The patch of the phosphoesterase that our minibinder was modelled to cover is a mixed one. Two helical stretches offer greasy side chains and a proline-rich edge, and the loops around them carry acids on one side and basic residues on the other. Nothing here was measured at the bench: the structures and the outcomes alike are computed predictions.

The target, which may be one domain of a larger protein, reads: MVKTRTSRMKIGIISDTHDDILNTNKAIDIFSQNNVSIVIHVGDFVAPPVVTEFKRLSKDGVKIIGVLGNNDGEEQGLKEEFEGINGELFKEIGKIKIDNLKFGIYHGTDAKKRQKMIDSKKFDVCIFGHTHQKENYVDEKTVIVLNPGTAHYPVKMNYTHDRYFGESTIMIFDTNDKTCLIYDL

The 71-residue binder we started from reads: MKRTFQIYAIYDRDGRLVDIRERIGADDDYLDRHERWLKRRYPGARIVYGYFYDVDEFEDYAEELVEELNR

Modelled complex:
């Protein structure tokens, strides 16, 4: 019997933290407890000091990857914080390959650009944020579409004014079986 | 653990509100780091700190600040 070694990477997915430090740290605890190898933050951090919270994951060898969202006006500060934790920050669209899966990562601010990414069929997995709505489906049996929902506690704030989501969530994607588990914060 | 809410109102040297920064559930270590960042981001500004246990009080205060900011 020939045993093949299957690659097994668990990818933590978090978005729209909107300066919720408590929920960001609850998410980090969940990612740590589940031995994720990579965390993808899909944007709307917002203030640069939030990124330092992920340092304890980075110290354990977890790669931290992010894209900017529509509320991330502190671009230089966010870039500097990502550099300080050896992370990678994309300005708009991240294109990365993990376990031979092609990931397209975009905050989702422009709905037409979001749809073009899906329709292009260039990615095995597209990851979005922005809407604060959980998504986990397969488009036309070819592209996995994920949105982890919002990580922040739903309050009316200066830049969000969105209390309709009700739940705060993150996701963990397993590259081995291409499944995604949702965790409430 | 009880969820708390924090807000910084940032006033320029002329006394005009120029920015608002909201936080949820920040501990003292994070708040200290954030204040240092704010002082670098807004040199010479007067920073007024609000701290709330009640989400409705937090939202009411934030709305007052947004009205002031948009004057």
């Amino acid at each position: 019997m020939v045993k093949t070694r299957t690659s097994r990477m668990k990818i933590g997915i978090i978005s729209d933290t909107h300066d919720d430090i408590l929920n960001t740290n609850k998410a980090i605890d969940i990612f740590s407890q589940n031995n994720v190898s990579i965390v993808i933050h899909v944007g709307d951090f917002v203030a640069p000091p939030v990124v330092t919270e992920f340092k304890r994951l980075s110290k354990d060898g977890v790669k931290i990857i992010g894209v900017l969202g529509n509320n991330d006006g502190e671009e230089q500060g966010l870039k500097e914080e990502f550099e300080g934790i050896n992370g990678e920050l994309f300005k708009e669209i991240g294109k990365i390959k993990i376990d031979n899966l092609k990931f397209g990562i975009y905050h989702g601010t422009d709905a037409k650009k979001r749809q073009k990414m899906i329709d292009s069929k260039k990615f095995d997995v597209c990851i979005f944020g922005h809407t604060h709505q959980k998504e986990n489906y397969v488009d036309e049996k070819t592209v996995i579409v994920l949105n982890p929902g919002t990580a922040h506690y739903p309050v009316k704030m200066n830049y969000t004014h969105d209390r309709y989501f009700g739940e705060s969530t993150i996701m963990i994607f397993d590259t081995n079986d291409k499944t995604c588990l949702i965790y409430d914060l | 653990m009880k969820r708390t809410f924090q807000i910084y109102a940032i006033y320029d040297r002329d006394g005009r509100l120029v920015d608002i920064r909201e936080r949820i559930g920040a501990d003292d270590d994070y708040l200290d780091r954030h204040e240092r960042w704010l002082k670098r981001r807004y040199p010479g500004a007067r920073i007024v700190y609000g701290y709330f246990y009640d989400v409705d009080e937090f939202e009411d205060y934030a709305e007052e600040l947004v009205e002031e900011l948009n004057r």

Let me walk you across that starting interface. On the target, I21, L22, N23 and K26 sat in one helical stretch, and P48, P49, V50, T52 and E53 in another. D19, D20, A47 and E74 lay in loops, as did the run from Y153 to N158 and, beyond it, R163.

The binder met this with two strands and two helices. F5, on strand 1, lay against the target's Y153. I24, on strand 2, paired backbone to backbone with D19, I21 and L22. Helix 1 brought Y30, R33, W37 and R41 to the prolines and the acids E53 and E74. Helix 2 reached the loop around K156.

The first design carried Y30V. Y30 sat on helix 1 and nestled among the target's I21, P49, V50 and E53. With valine there, the design ranked far worse than the parent, so the parent stayed. V30 touched only I21, and the binder's A26 also lost its contact with I21. The likely reason is size: valine is too small to cover what the tyrosine ring covered.

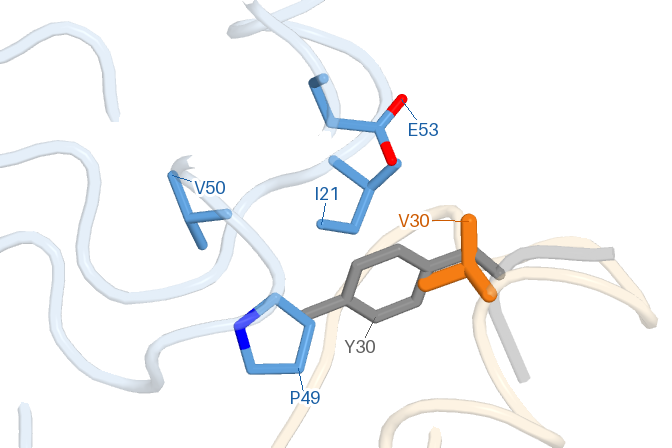
Close-up of Y30V, with the old side chain in gray, the new one in orange and the target's I21, P49, V50 and E53 in blue. Dashes in these pictures mark polar contacts in a single prediction; only those that persist from model to model count as bonds in the text.

The next design made four substitutions at once: I24V, Y30F, R41N and E59D. In the parent, I24 held its backbone pairing and touched D20, Y153 and V155. Y30 filled the spot just described, R41 formed a salt bridge with E74, and E59 on helix 2 hydrogen-bonded to the backbone of K156. Together the four were predicted to destabilize the complex badly, and the parent was kept. The model could not settle on a dependable placement for the binder, so there are no new contacts to interpret, and the fault can't be pinned on any one of the four.

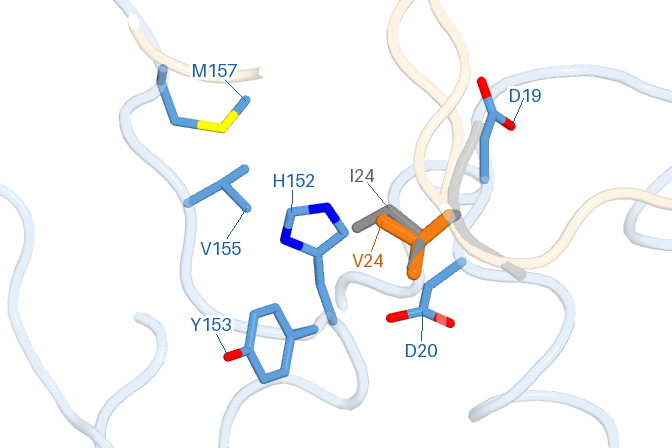
Close-up of I24V from the four-substitution design, near the target's D19, D20, Y153, V155 and M157.

Then came Y30F alone, which removes only the hydroxyl from the tyrosine that touched I21, P49, V50 and E53. This was a poorer predicted binder than the parent, which stayed in place. F30 kept all four of those neighbors, so lost packing doesn't explain the drop. What had gone was the one polar group on the ring, and its absence is the probable cause.

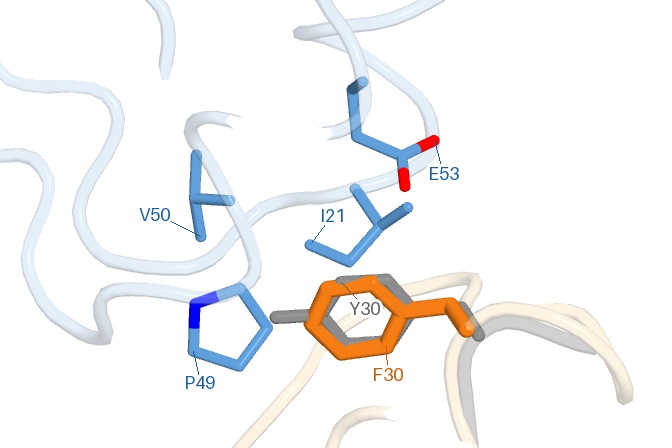
Close-up of Y30F beside the target's I21, P49, V50 and E53.

L69M came next, near the end of helix 2, where L69 had no steady contact with the target. The modelled interaction held level, and the parent was retained. M69 made no steady contact either, though F58 now reached M157. Swapping one flexible, greasy side chain for another at the margin seems to have mattered little.

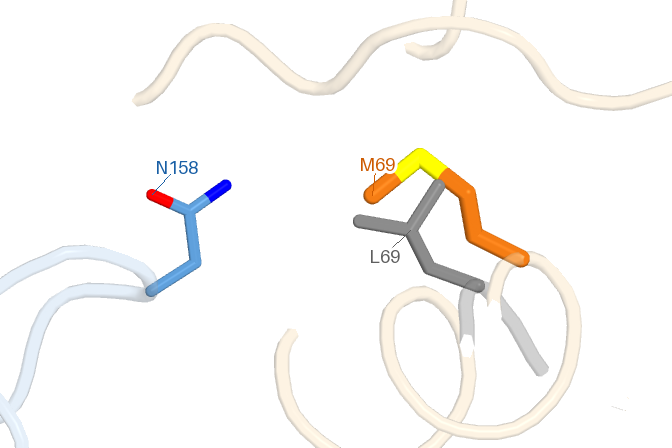
Close-up of L69M, with the target's N158 the nearest residue drawn.

I24V was then made by itself. I24 sat mid-strand, pairing with the backbones of D19, I21 and L22 while its side chain touched D20, Y153 and V155. The design ranked about even with the parent, which was not replaced. V24 kept the pairing with D19 and I21 but lost the one with L22, and its side chain now met only D20. Elsewhere, the binder's D56 gained a salt bridge with R163, which may have offset the loss.

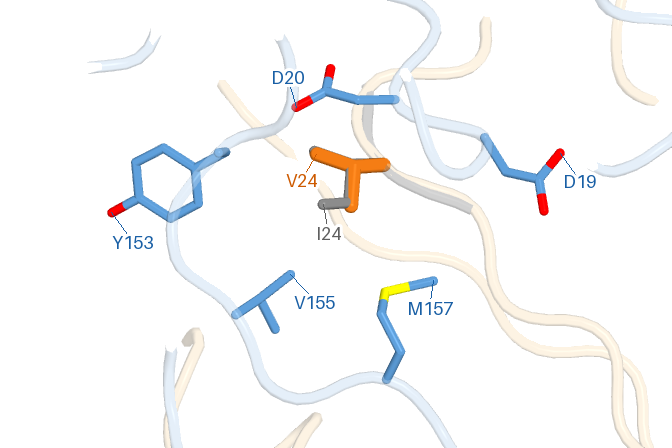
Close-up of I24V on its own, near the target's D19, D20, Y153, V155 and M157.

The following design carried R41K. R41, on helix 1, lay against E74 and formed a salt bridge with it. With lysine, the modelled interaction got stronger, and this design became the new parent. K41 kept both the contact and the salt bridge, and I24 picked up a contact with M157. Both residues carry the positive charge that E74 calls for; why lysine came out ahead, the contacts don't say.

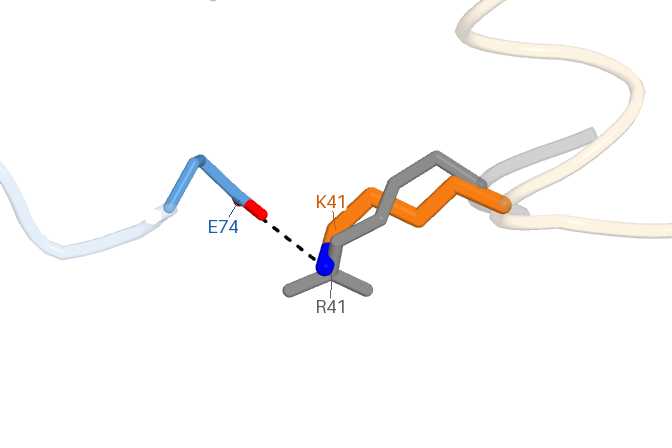
Close-up of R41K facing the target's E74.

From that parent, four substitutions were made together: F5V, E22W, I24L and F58N. F5 now touched V155 as well as Y153. E22 lay along M157 and N158 and hydrogen-bonded to the backbone of N158. I24 held its backbone pairing, and F58 on helix 2 rested on V155. The combination ranked far worse, and the parent stood. Again the model gave no placement it could rely on. Two of the changes removed aromatic rings from greasy contacts, which may have hurt, but the four can't be separated here.

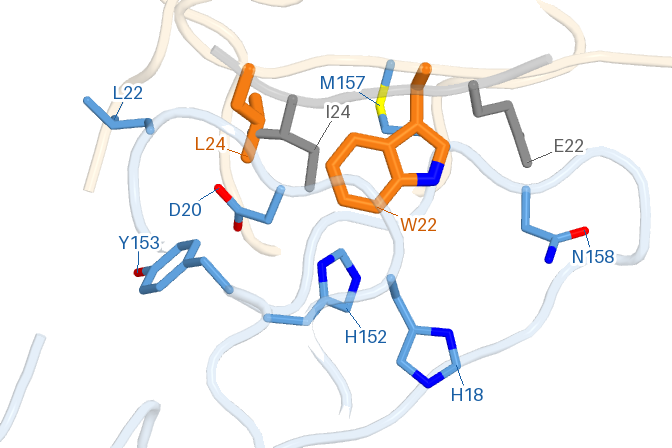
Close-up of E22W and I24L from the four-substitution design, near the target's D20, Y153, M157 and N158.

Next was F5Y, which adds a hydroxyl to the ring that touched Y153 and V155. It was predicted to destabilize the complex strongly, so the parent remained. Y5 only grazed those two residues. On helix 1, Y30 and R33 lost their hydrogen bonds to the backbones of V50 and P49, and H34 lost its contact with P49. New contacts from R23 to D19 and from W37 to A47 did not make up for it. Perhaps the added polar group suited this greasy contact poorly.

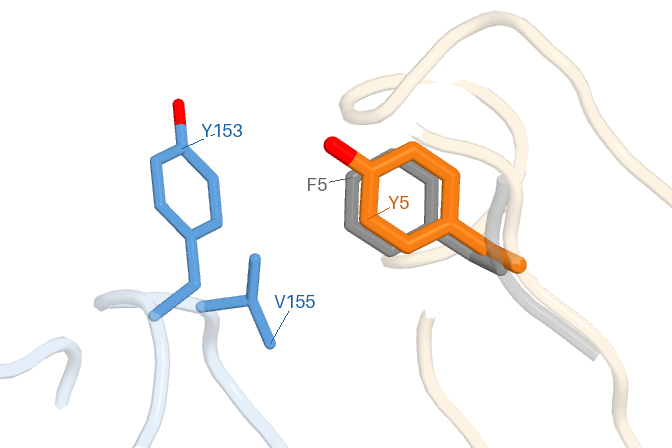
Close-up of F5Y beside the target's Y153 and V155.

R33E reversed a charge on helix 1. R33 had formed a salt bridge with E53, touched T52 and hydrogen-bonded to the backbone of P49. The glutamate version was a poorer predicted binder, and the parent was kept. The whole binder shifted, E33 ended up against E74, and the salt bridge from R21 to E74 was lost. The simplest reading is repulsion, since this part of the target is already acidic.

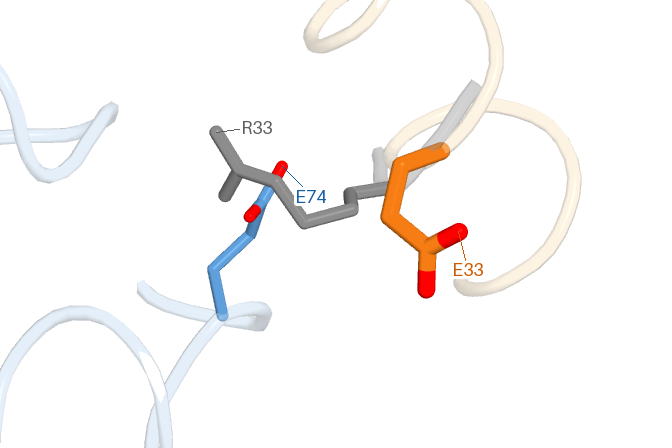
Close-up of R33E, with the old binder laid onto the new pose and the target's E74 drawn.

The next design carried E22Q. E22, on strand 2, touched M157 and N158 and hydrogen-bonded to the backbone of N158. With glutamine the design ranked better than the parent and took its place. Q22 made the very same contacts, so they don't account for the gain. The chemical difference is a lost negative charge, with the ability to hydrogen-bond kept.

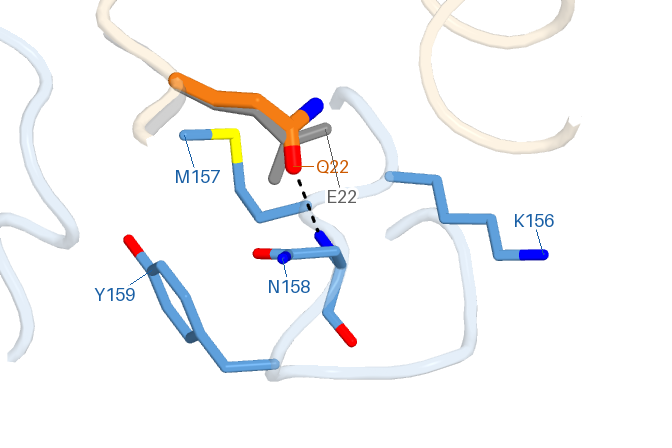
Close-up of E22Q near the target's K156, M157 and N158.

L17V followed, in a loop where L17 had no steady contact with the target. The modelled interaction got weaker, and the parent stayed. V17 touched nothing on the target either, and several contacts were even gained: I20's backbone to N158, R23 to D19, and V66 to N158. The contacts leave this result unexplained.

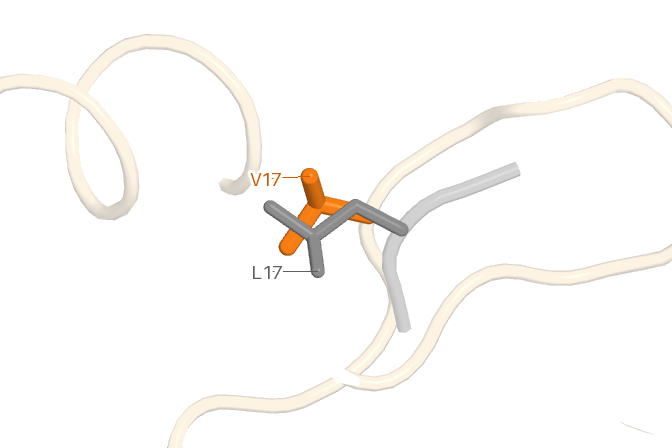
Close-up of L17V, with no target residue near enough to be drawn.

F5V was then tested alone, at the strand 1 position where the phenylalanine lay against Y153. It ranked far worse, and the parent was unchanged. V5 barely reached V155. Q22 lost its hold on N158, and Y30 lost its hydrogen bond to the backbone of V50. Without the ring, the side chain was probably too small to cover this spot.

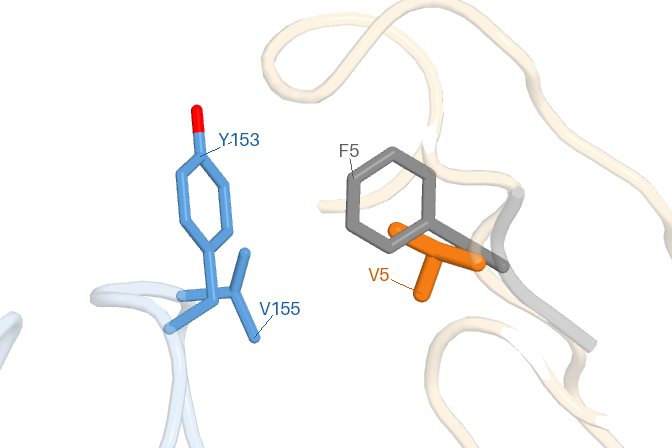
Close-up of F5V near the target's Y153 and V155.

Two designs then probed R21, on strand 2, whose salt bridge with E74 was its one contact. The first was R21Y. It was predicted to destabilize the complex, and the parent held. Y21 lay on A47 and hydrogen-bonded to E74, but a neutral ring can't replace a full positive charge beside an acid, which may be the cost.

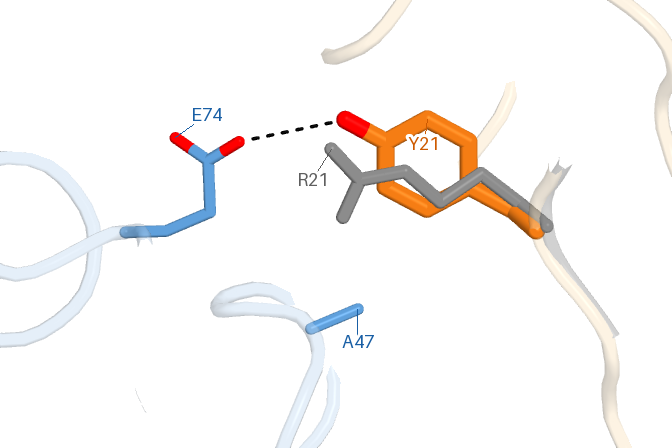
Close-up of R21Y near the target's A47 and E74.

The second was R21L, made from the same parent. This was a much poorer predicted binder, and it was not carried forward. L21 found no steady contact, and Y30 again lost its hydrogen bond to V50's backbone. Leucine can neither pair with E74 nor hydrogen-bond to it through its side chain, which fits the larger drop.

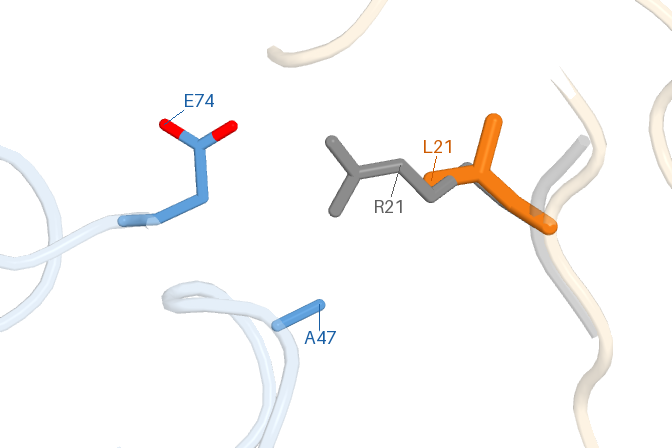
Close-up of R21L near the target's A47 and E74.

The next design joined four substitutions: Y8F, R21Y, R23L and E63D. Y8 had no steady contact, R21 held E74, R23 only brushed D19 and M157, and E63 on helix 2 formed a salt bridge with K156. The set ranked better, and it became the parent. Y21 lay on A47, L23 brushed D19 and I21, and D63 kept the salt bridge. Q22 added a hydrogen bond to the backbone of K156, and W37 reached A47. R21Y had done harm by itself, so the benefit came from its partners or from the combination; which one, this design can't tell us.

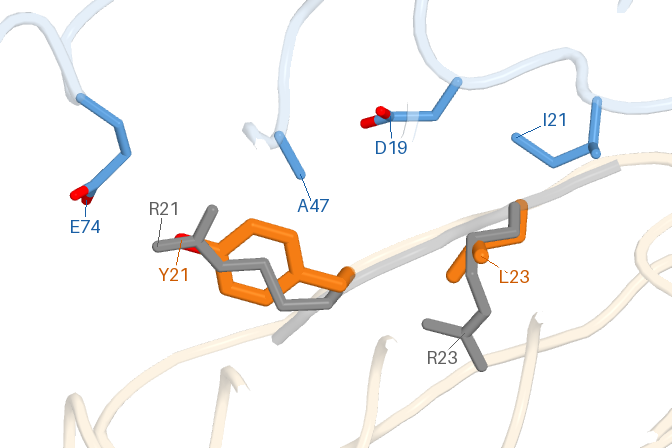
Close-up of R21Y and R23L from the four-substitution design, near the target's D19, I21, A47 and E74.

L23K then put a positive charge back at position 23, where the leucine had only brushed D19 and I21. The modelled interaction got far weaker, and the parent stayed. Yet K23 did form a salt bridge with D19, while W37 lost its contact with A47. So the new charge pair didn't pay for itself, and the contacts don't fully show why.

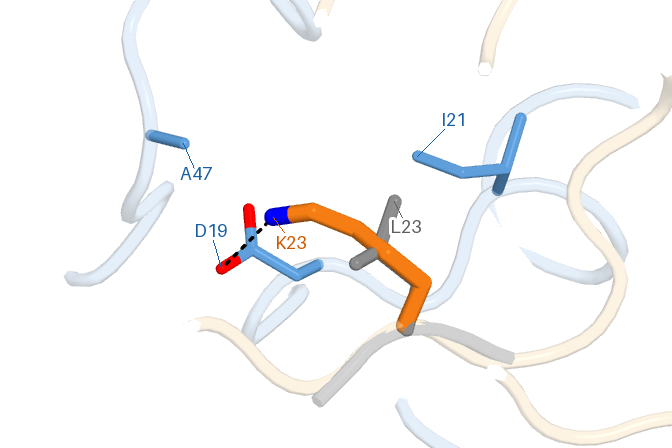
Close-up of L23K near the target's D19, I21 and A47.

The best design overall is therefore the one carrying R41K, E22Q, Y8F, R21Y, R23L and E63D. It ranked far better than the starting design, and its modelled interface is a confident one.

Its sequence reads: MKRTFQIFAIYDRDGRLVDIYQLIGADDDYLDRHERWLKRKYPGARIVYGYFYDVDEFEDYADELVEELNR

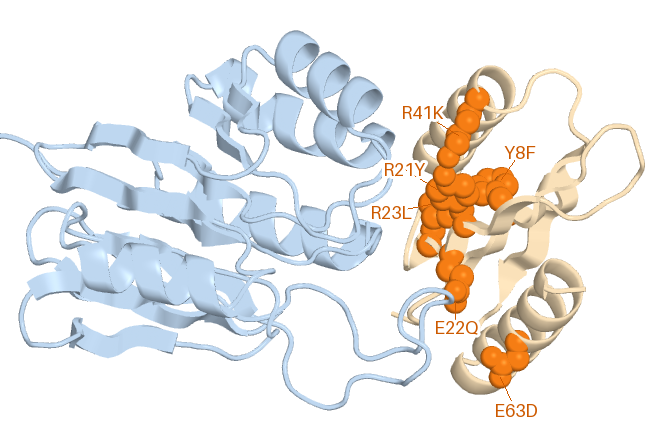
The whole final complex, with the target in pale blue, the binder in pale orange and the side chains that differ from the start as orange spheres.

So what does this target want from a binder? The predictions favor a plain aromatic ring at position 5, against Y153: both valine and tyrosine cost a great deal there. At position 30 they favor a full tyrosine among I21, P49, V50 and E53, since losing the hydroxyl hurt and losing the ring hurt more.

Helix 1 should show positive charge to the target's acids, with R33 facing E53 and lysine at 41 facing E74; an acid at 33 is one to avoid. On strand 2, glutamine beat glutamate at 22, while isoleucine and valine were equals at 24. Position 21 depends on its surroundings: arginine beat tyrosine and leucine in single swaps, yet tyrosine sits in the best design. Leucine is favored over lysine at 23, at least in that final setting, so a new salt bridge is no guarantee of a gain.

On helix 2, an acid at 63 can pair with K156, though the choice between aspartate and glutamate was never isolated. Finally, L17 is best left alone even though it doesn't touch the target.